User: The target is ribose-phosphate pyrophosphokinase from Alphaproteobacteria: MFDPIEVRELLIGAARAGNALTYSQMLRLLGYRFTRPKMRALCKVLDSIDQDGRVAGEPDLAVLVVRQSDGLPGQGWFVARSHLAETMKGTWPLDWEGADAKAYVKLHQEQAFEYWRER

The starting minibinder is: GRTLEELKEMLLEDDEKYEEAYKEILRLAGERLGEEKKKEYSEKMFEEGTEAFVKDTSESWKQLKEVIDELVYLLKKAQ

Co-folded model of the target and the binder:
């Protein structure tokens, strides 16, 4: 079971540094090996952190956790975010691996970097 | 114990037995191939496993399978 406080602290640290983290880096920093249940649990905690952050008026943090292969969040991030009514009002990418997805992700990562850089 | 083919199936298809198979196949890697190979395949399986999960495409899962197949091949040769 992941400690959401510890996970959030790692994400804030990455935001302050202006860096993304890979899913494998997250597991290593948290002291875990890969298993499918562990990955599901990690993605669930990431989603809950963003739900709480949105209530608090903070930018998304899970967008900082990315695939090593292409620097984009996993499919689960896009699925979870697609359920947000506010997200569907904007420039939501149709292809979750293309240039529009990369631009969308970069924009939201930069919002997190800007917010946490001075906090 | 488990045969190499059983370990391969557990690693690719069985969430409940994944951790058991992971520990055993890497124990065999250390025993038969040495600590450097054990570390190499531990890292490859870790990276490819996380990538396969988060991309969740036929190609990404094939990449993980190829790493596991390679390790099983080496373990059979070193037997």
């Amino acid at each position: 079971m992941f400690d959401p406080i510890e996970v959030r602290e790692l994400l804030i640290g990455a935001a302050r540094a202006g860096n993304a983290l890979t899913y494998s880096q997250m597991l290593r920093l948290l002291g875990y090996r890969f298993t499918r249940p562990k990955m599901r649990a990690l993605c669930k905690v990431l989603d809950s952190i963003d739900q709480d952050g949105r209530v608090a008026g903070e930018p998304d943090l899970a967008v900082l956790v990315v695939r090593q292969s292409d620097g984009l969040p996993g499919q689960g991030w896009f699925v979870a975010r697609s359920h947000l009514a506010e997200t569907m009002k904007g420039t939501w990418p149709l292809d979750w691996e293309g240039a529009d997805a990369k631009a969308y992700v970069k924009l939201h990562q930069e919002q997190a970097f800007e917010y946490w850089r001075e906090r | 114990g488990r045969t190499l083919e059983e370990l391969k199936e557990m690693l690719l298809e069985d969430d409940e037995k994944y951790e058991e198979a992971y520990k055993e196949i890497l124990r065999l890697a250390g025993e038969r191939l040495g600590e450097e190979k054990k570390k190499e395949y531990s890292e490859k399986m870790f990276e490819e496993g996380t990538e396969a999960f988060v991309k969740d495409t036929s190609e990404s899962w094939k990449q993980l399978k190829e790493v596991i197949d390679e390790l099983v091949y080496l373990l059979k040769k070193a037997q």

Where is the site?

Model: It spans an arginine-rich target surface, from Tyr23, Phe34 and Arg36 across to Arg67 and Gln75. All structures and binding effects here are computed estimates, not measurements.

User: The first trial makes Glu19Asp and Ile25Phe in helix 2, where neither original residue steadily touches the target. Is it correct that this variant outperforms the start?

Model: Incorrect; it is predicted to do far worse, with no reliable pose. The contacts don't explain why. The start remains the incumbent, the best design so far, on which edits are made.

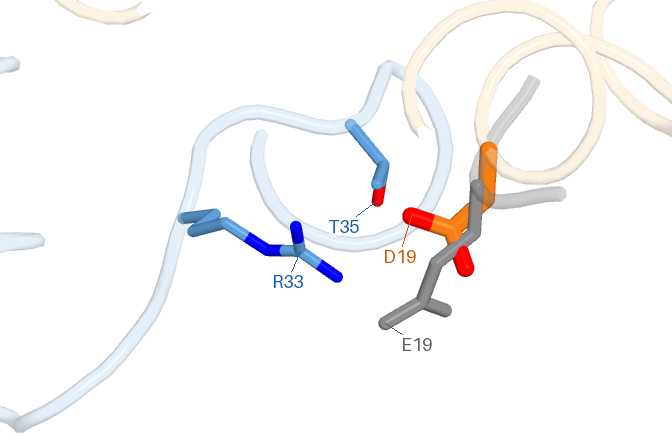
Glu19Asp with target Arg33 and Thr35, showing the old side chain in gray, the new in orange and target residues in blue. Only one of the repeated predictions is pictured each time, with dashes for its possible hydrogen bonds; the text goes by what most predictions agree on, which may be fewer bonds.

User: Binder Glu13, in helix 1, grazes target Arg36. What's Glu13Asn likely to do to binding?

Model: Likely enhance it, so the edit stays. Asparagine also only grazes Arg36, and binder Leu12 loses its backbone hydrogen bond there, leaving the gain unexplained.

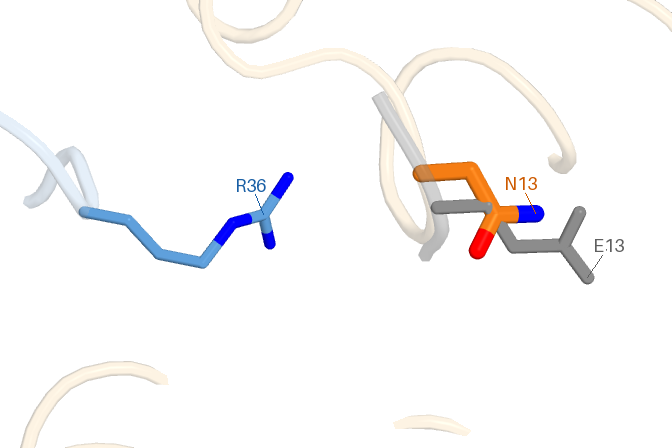
Glu13Asn beside target Arg36.

User: Binder Asp15, in helix 2, touches target Pro37 and salt-bridges Arg36 and Arg40. Binder Phe46, in helix 3, lies against target Ser24, Leu27, Arg28, Arg33 and Phe34. Would Asp15Ala with Phe46Ala make the binder better?

Model: Probably not; it looks far worse, and no dependable complex emerges. Removing both a charge partner and a broad hydrophobic surface presumably costs too much, though their shares can't be separated.

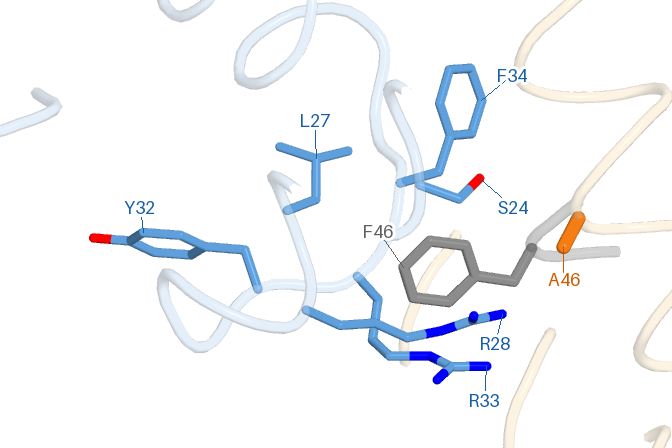
Phe46Ala among target Ser24, Leu27, Arg28, Tyr32, Arg33 and Phe34.

User: Binder Glu43, in helix 3, salt-bridges target Arg28. Is it correct that Glu43Asp outperforms the incumbent?

Model: Incorrect; predicted performance is on par, so glutamate stays. The shorter acid keeps the bridge, suggesting that reach matters little here.

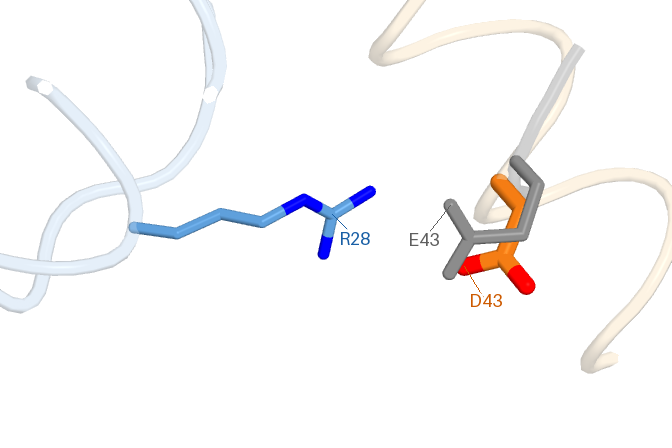
Glu43Asp with target Arg28.

User: Binder Tyr18, in helix 2, rests against target Phe34. What's Tyr18Met likely to do to binding?

Model: Likely nothing, and tyrosine is retained. Methionine touches target Phe34, Thr35 and Arg36. That arginine gains a backbone hydrogen bond from binder Leu11 but loses packing with binder Asp15 and Trp61, so the changes may cancel.

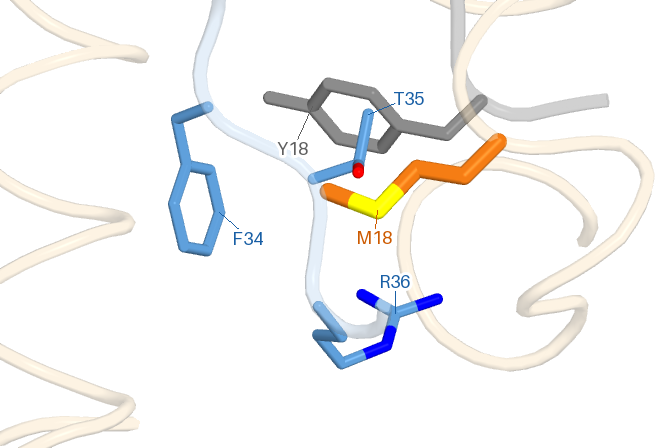
Tyr18Met with target Phe34, Thr35 and Arg36.

User: Binder Val54, in helix 3, touches target Tyr23 and Arg67 and shares a backbone hydrogen bond with Gln75. Would Val54Glu, plus Phe46Glu at the patch around target Phe34, make the binder better?

Model: Probably not; it looks far worse and cannot be placed reliably. Despite nearby arginines, one or both positions seem to need nonpolar packing.

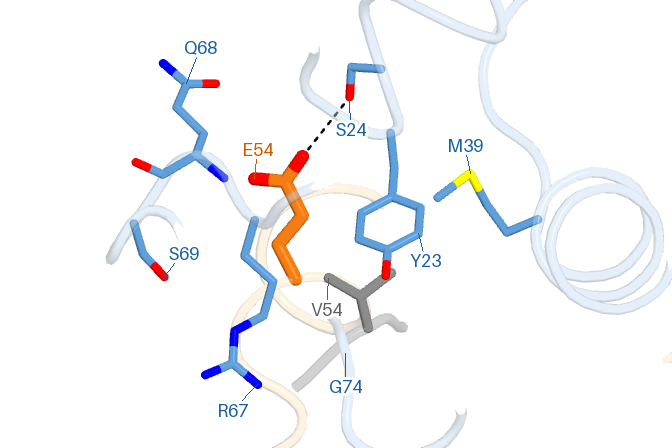
Val54Glu with target residues including Tyr23, Met39 and Arg67.

User: Binder Phe53, in helix 3, nestles among target Phe34, Arg36, Met39 and Arg40. Is it correct that Phe53Asp beats the incumbent?

Model: Incorrect; it is predicted to fall far behind, without a settled pose. A small acid probably cannot replace a ring covering hydrophobic side chains and the arginines' nonpolar stems.

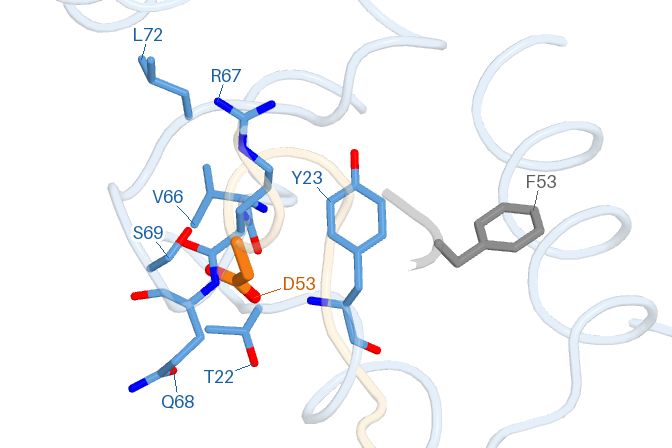
Phe53Asp, overlaid on the earlier design's pose, with target residues including Tyr23, Arg67 and Gln68.

User: Binder Glu51, in helix 3, touches target Arg67 and hydrogen-bonds to Gln68 and Ser69. Binder Lys55, in the following loop, lies against that arginine despite their like charges. What are Glu51Ser and Lys55Gln likely to do to binding?

Model: Likely diminish it greatly; no trustworthy pose appears. Serine may be too short for those hydrogen bonds, but this trial isolates neither edit.

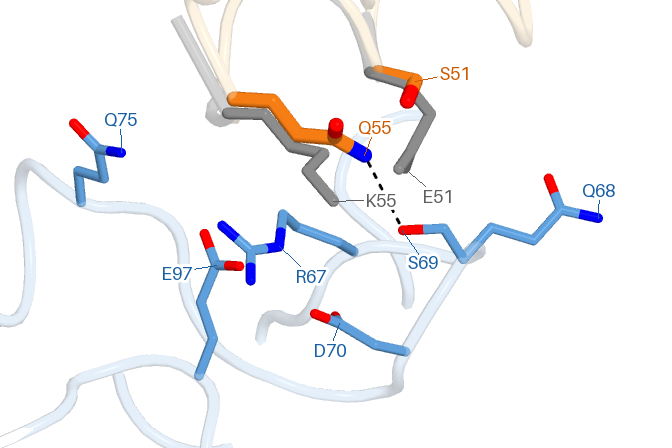
Glu51Ser and Lys55Gln with target Arg67, Gln68, Ser69, Asp70, Gln75 and Glu97.

User: Binder Thr50, in helix 3, contacts target Ser24 and Phe34. Would Thr50Val make the binder better?

Model: Probably, yes, and it joins the incumbent. Valine sits against target Tyr23 and Phe34, where swapping a hydroxyl for a methyl plausibly suits the aromatic surroundings. Elsewhere, binder Leu11 and Tyr18 gain contact with target Arg36, while binder Glu43 loses its salt bridge.

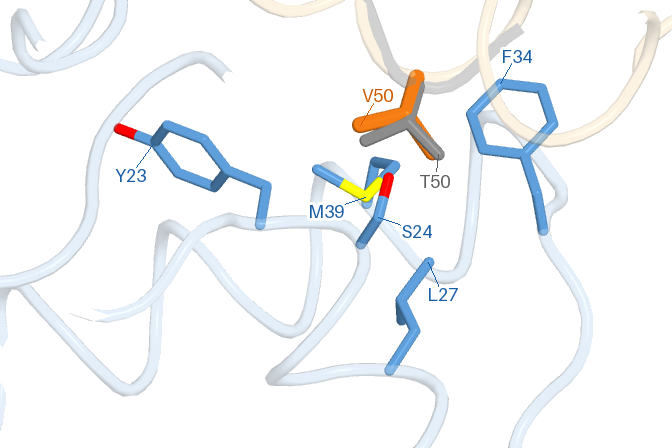
Thr50Val among target Tyr23, Ser24, Leu27, Phe34 and Met39.

User: Is it correct that Glu51Met, replacing the hydrogen-bond partner of target Gln68 and Ser69, outperforms the incumbent?

Model: Incorrect; it is predicted to underperform badly. Methionine touches target Arg67, Gln68 and Ser69 but loses the hydrogen bonds. This loop apparently needs an acceptor for its backbone and serine hydroxyl.

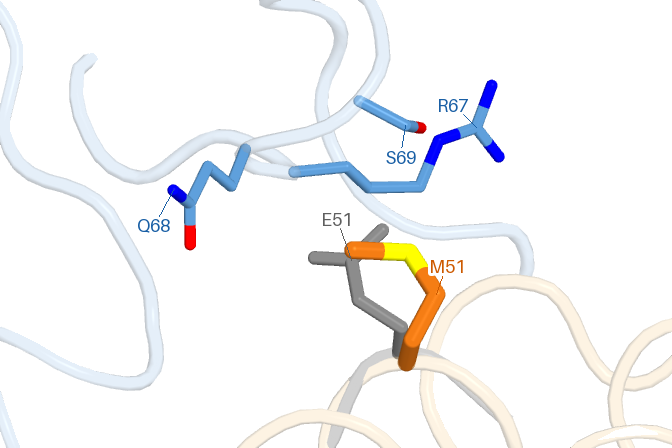
Glu51Met beside target Arg67, Gln68 and Ser69.

User: Binder Trp61, in helix 4, leans on target Arg36. What's Trp61Gln likely to do to binding?

Model: Likely nothing, so the incumbent stands. Glutamine makes no lasting target contact, suggesting that the tryptophan's packing is dispensable.

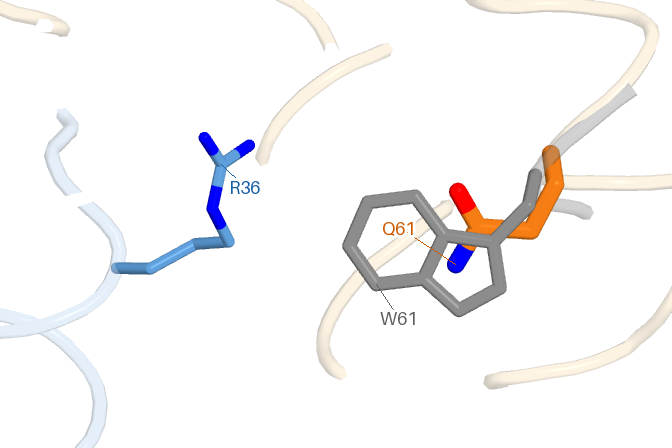
Trp61Gln with target Arg36.

User: Binder Phe46 still spans target Ser24, Leu27, Arg28, Arg33 and Phe34. Would Phe46Leu make the binder better?

Model: Probably not; it looks worse. Leucine reaches only target Arg28 and Phe34, so the ring's breadth seems to matter beyond simply being hydrophobic.

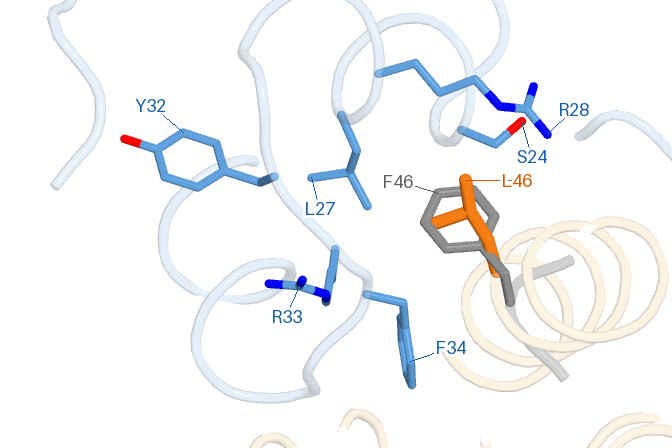
Phe46Leu among target Ser24, Leu27, Arg28, Tyr32, Arg33 and Phe34.

User: Binder Leu11, in helix 1, makes a backbone hydrogen bond to target Arg36, and binder Asp15 bridges target Arg36 and Arg40. Is it correct that Leu11Phe with Asp15Glu outperforms the incumbent?

Model: Incorrect; the prediction is far worse. Phenylalanine has no steady contact, though binder Leu12 takes over the backbone bond. Glutamate still touches target Arg36 but salt-bridges only Arg40. The longer acid may fit this pair poorly, although either edit could be responsible.

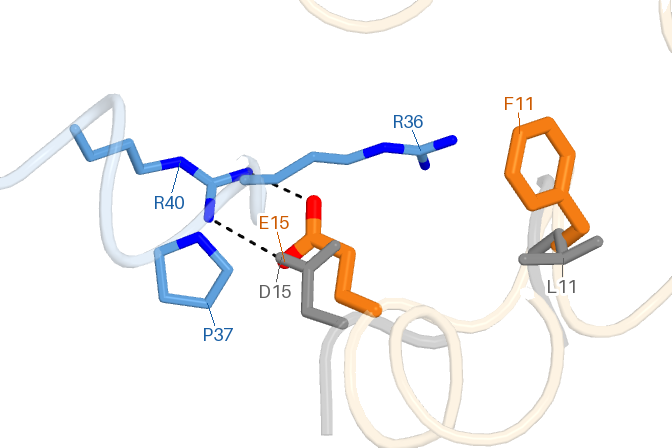
Leu11Phe and Asp15Glu with target Arg36, Pro37 and Arg40.

User: Binder Gly49, in helix 3, just brushes target Phe34, and binder Asp56, in the loop, has no stable target contact. What are Gly49Ser and Asp56Pro likely to do to binding?

Model: Likely enhance it, and both carry forward. Serine meets target Phe34, proline meets target Gln75, and binder Lys55 gains a salt bridge to target Asp70, though some packing against target Arg33 and Arg36 disappears. Added contact or a stiffer loop may help, but neither edit can take sole credit.

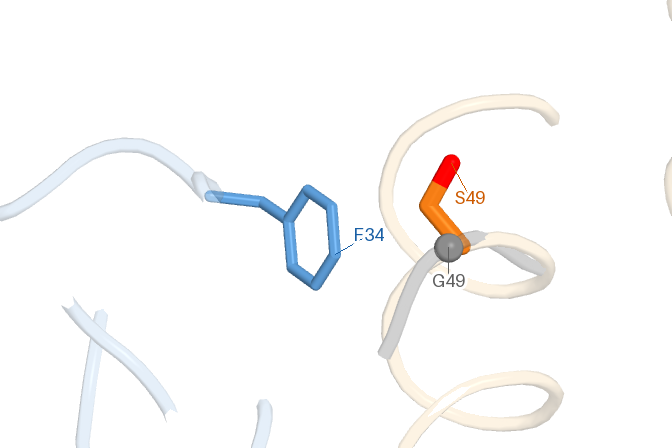
Gly49Ser beside target Phe34.

User: Would Pro56Ile, replacing that proline against target Gln75, make the binder better?

Model: Probably not; it looks far worse. Isoleucine still touches Gln75, so contacts explain little. Proline's restricted backbone may hold the loop in a useful shape.

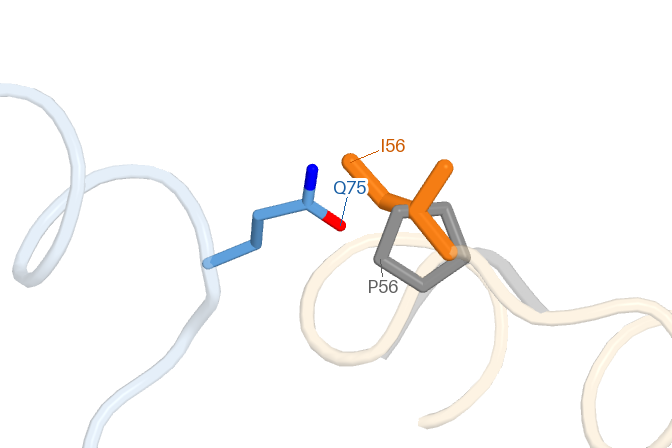
Pro56Ile with target Gln75.

User: Asp15Asn changes the partner of target Arg36 and Arg40, while Phe53Leu changes the ring touching those arginines, Phe34 and Met39. Is it correct that together they outperform the incumbent?

Model: Incorrect; they are predicted to do far worse. Asparagine hydrogen-bonds to target Arg36 without either salt bridge, and leucine touches only that arginine. Binder Tyr18 and Phe46 also leave target Phe34. Lost charge and lost packing could both contribute.

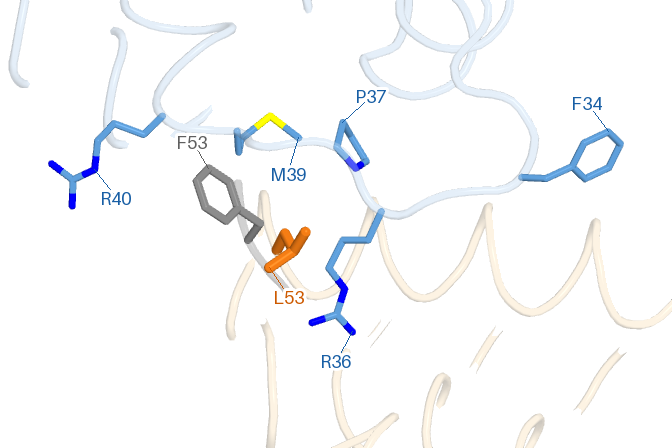
Phe53Leu among target Phe34, Arg36, Pro37, Met39 and Arg40.

User: Which design is best overall?

Model: The one carrying Glu13Asn, Gly49Ser, Thr50Val and Asp56Pro, predicted to be far better than the start: GRTLEELKEMLLNDDEKYEEAYKEILRLAGERLGEEKKKEYSEKMFEESVEAFVKPTSESWKQLKEVIDELVYLLKKAQ

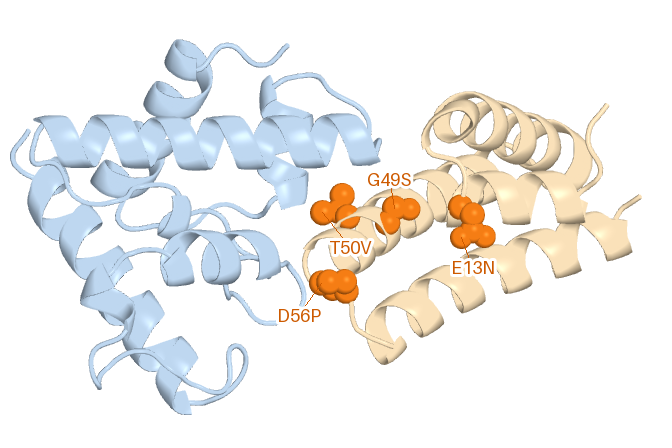
The final complex, with the target pale blue, the binder pale orange and side chains that differ from the start as orange spheres.

User: What does this target want from a binder?

Model: The predictions favor a hydrophobic face on helix 3, with binder Phe46 and Phe53 as broad rings around target Phe34, and binder Val50 and Val54 as compact nonpolar groups against target Tyr23. Well-placed acids flank it: binder Asp15 pairs with target Arg36 and Arg40, and binder Glu51 hydrogen-bonds to target Ser69. They also favor binder Asn13, and Ser49 together with Pro56, while binder positions 18, 43 and 61 tolerate the replacements tried.

They argue against shrinking the two rings, replacing the proline, disturbing the flanking acids, or putting negative charge into the hydrophobic face merely because the target is rich in arginine.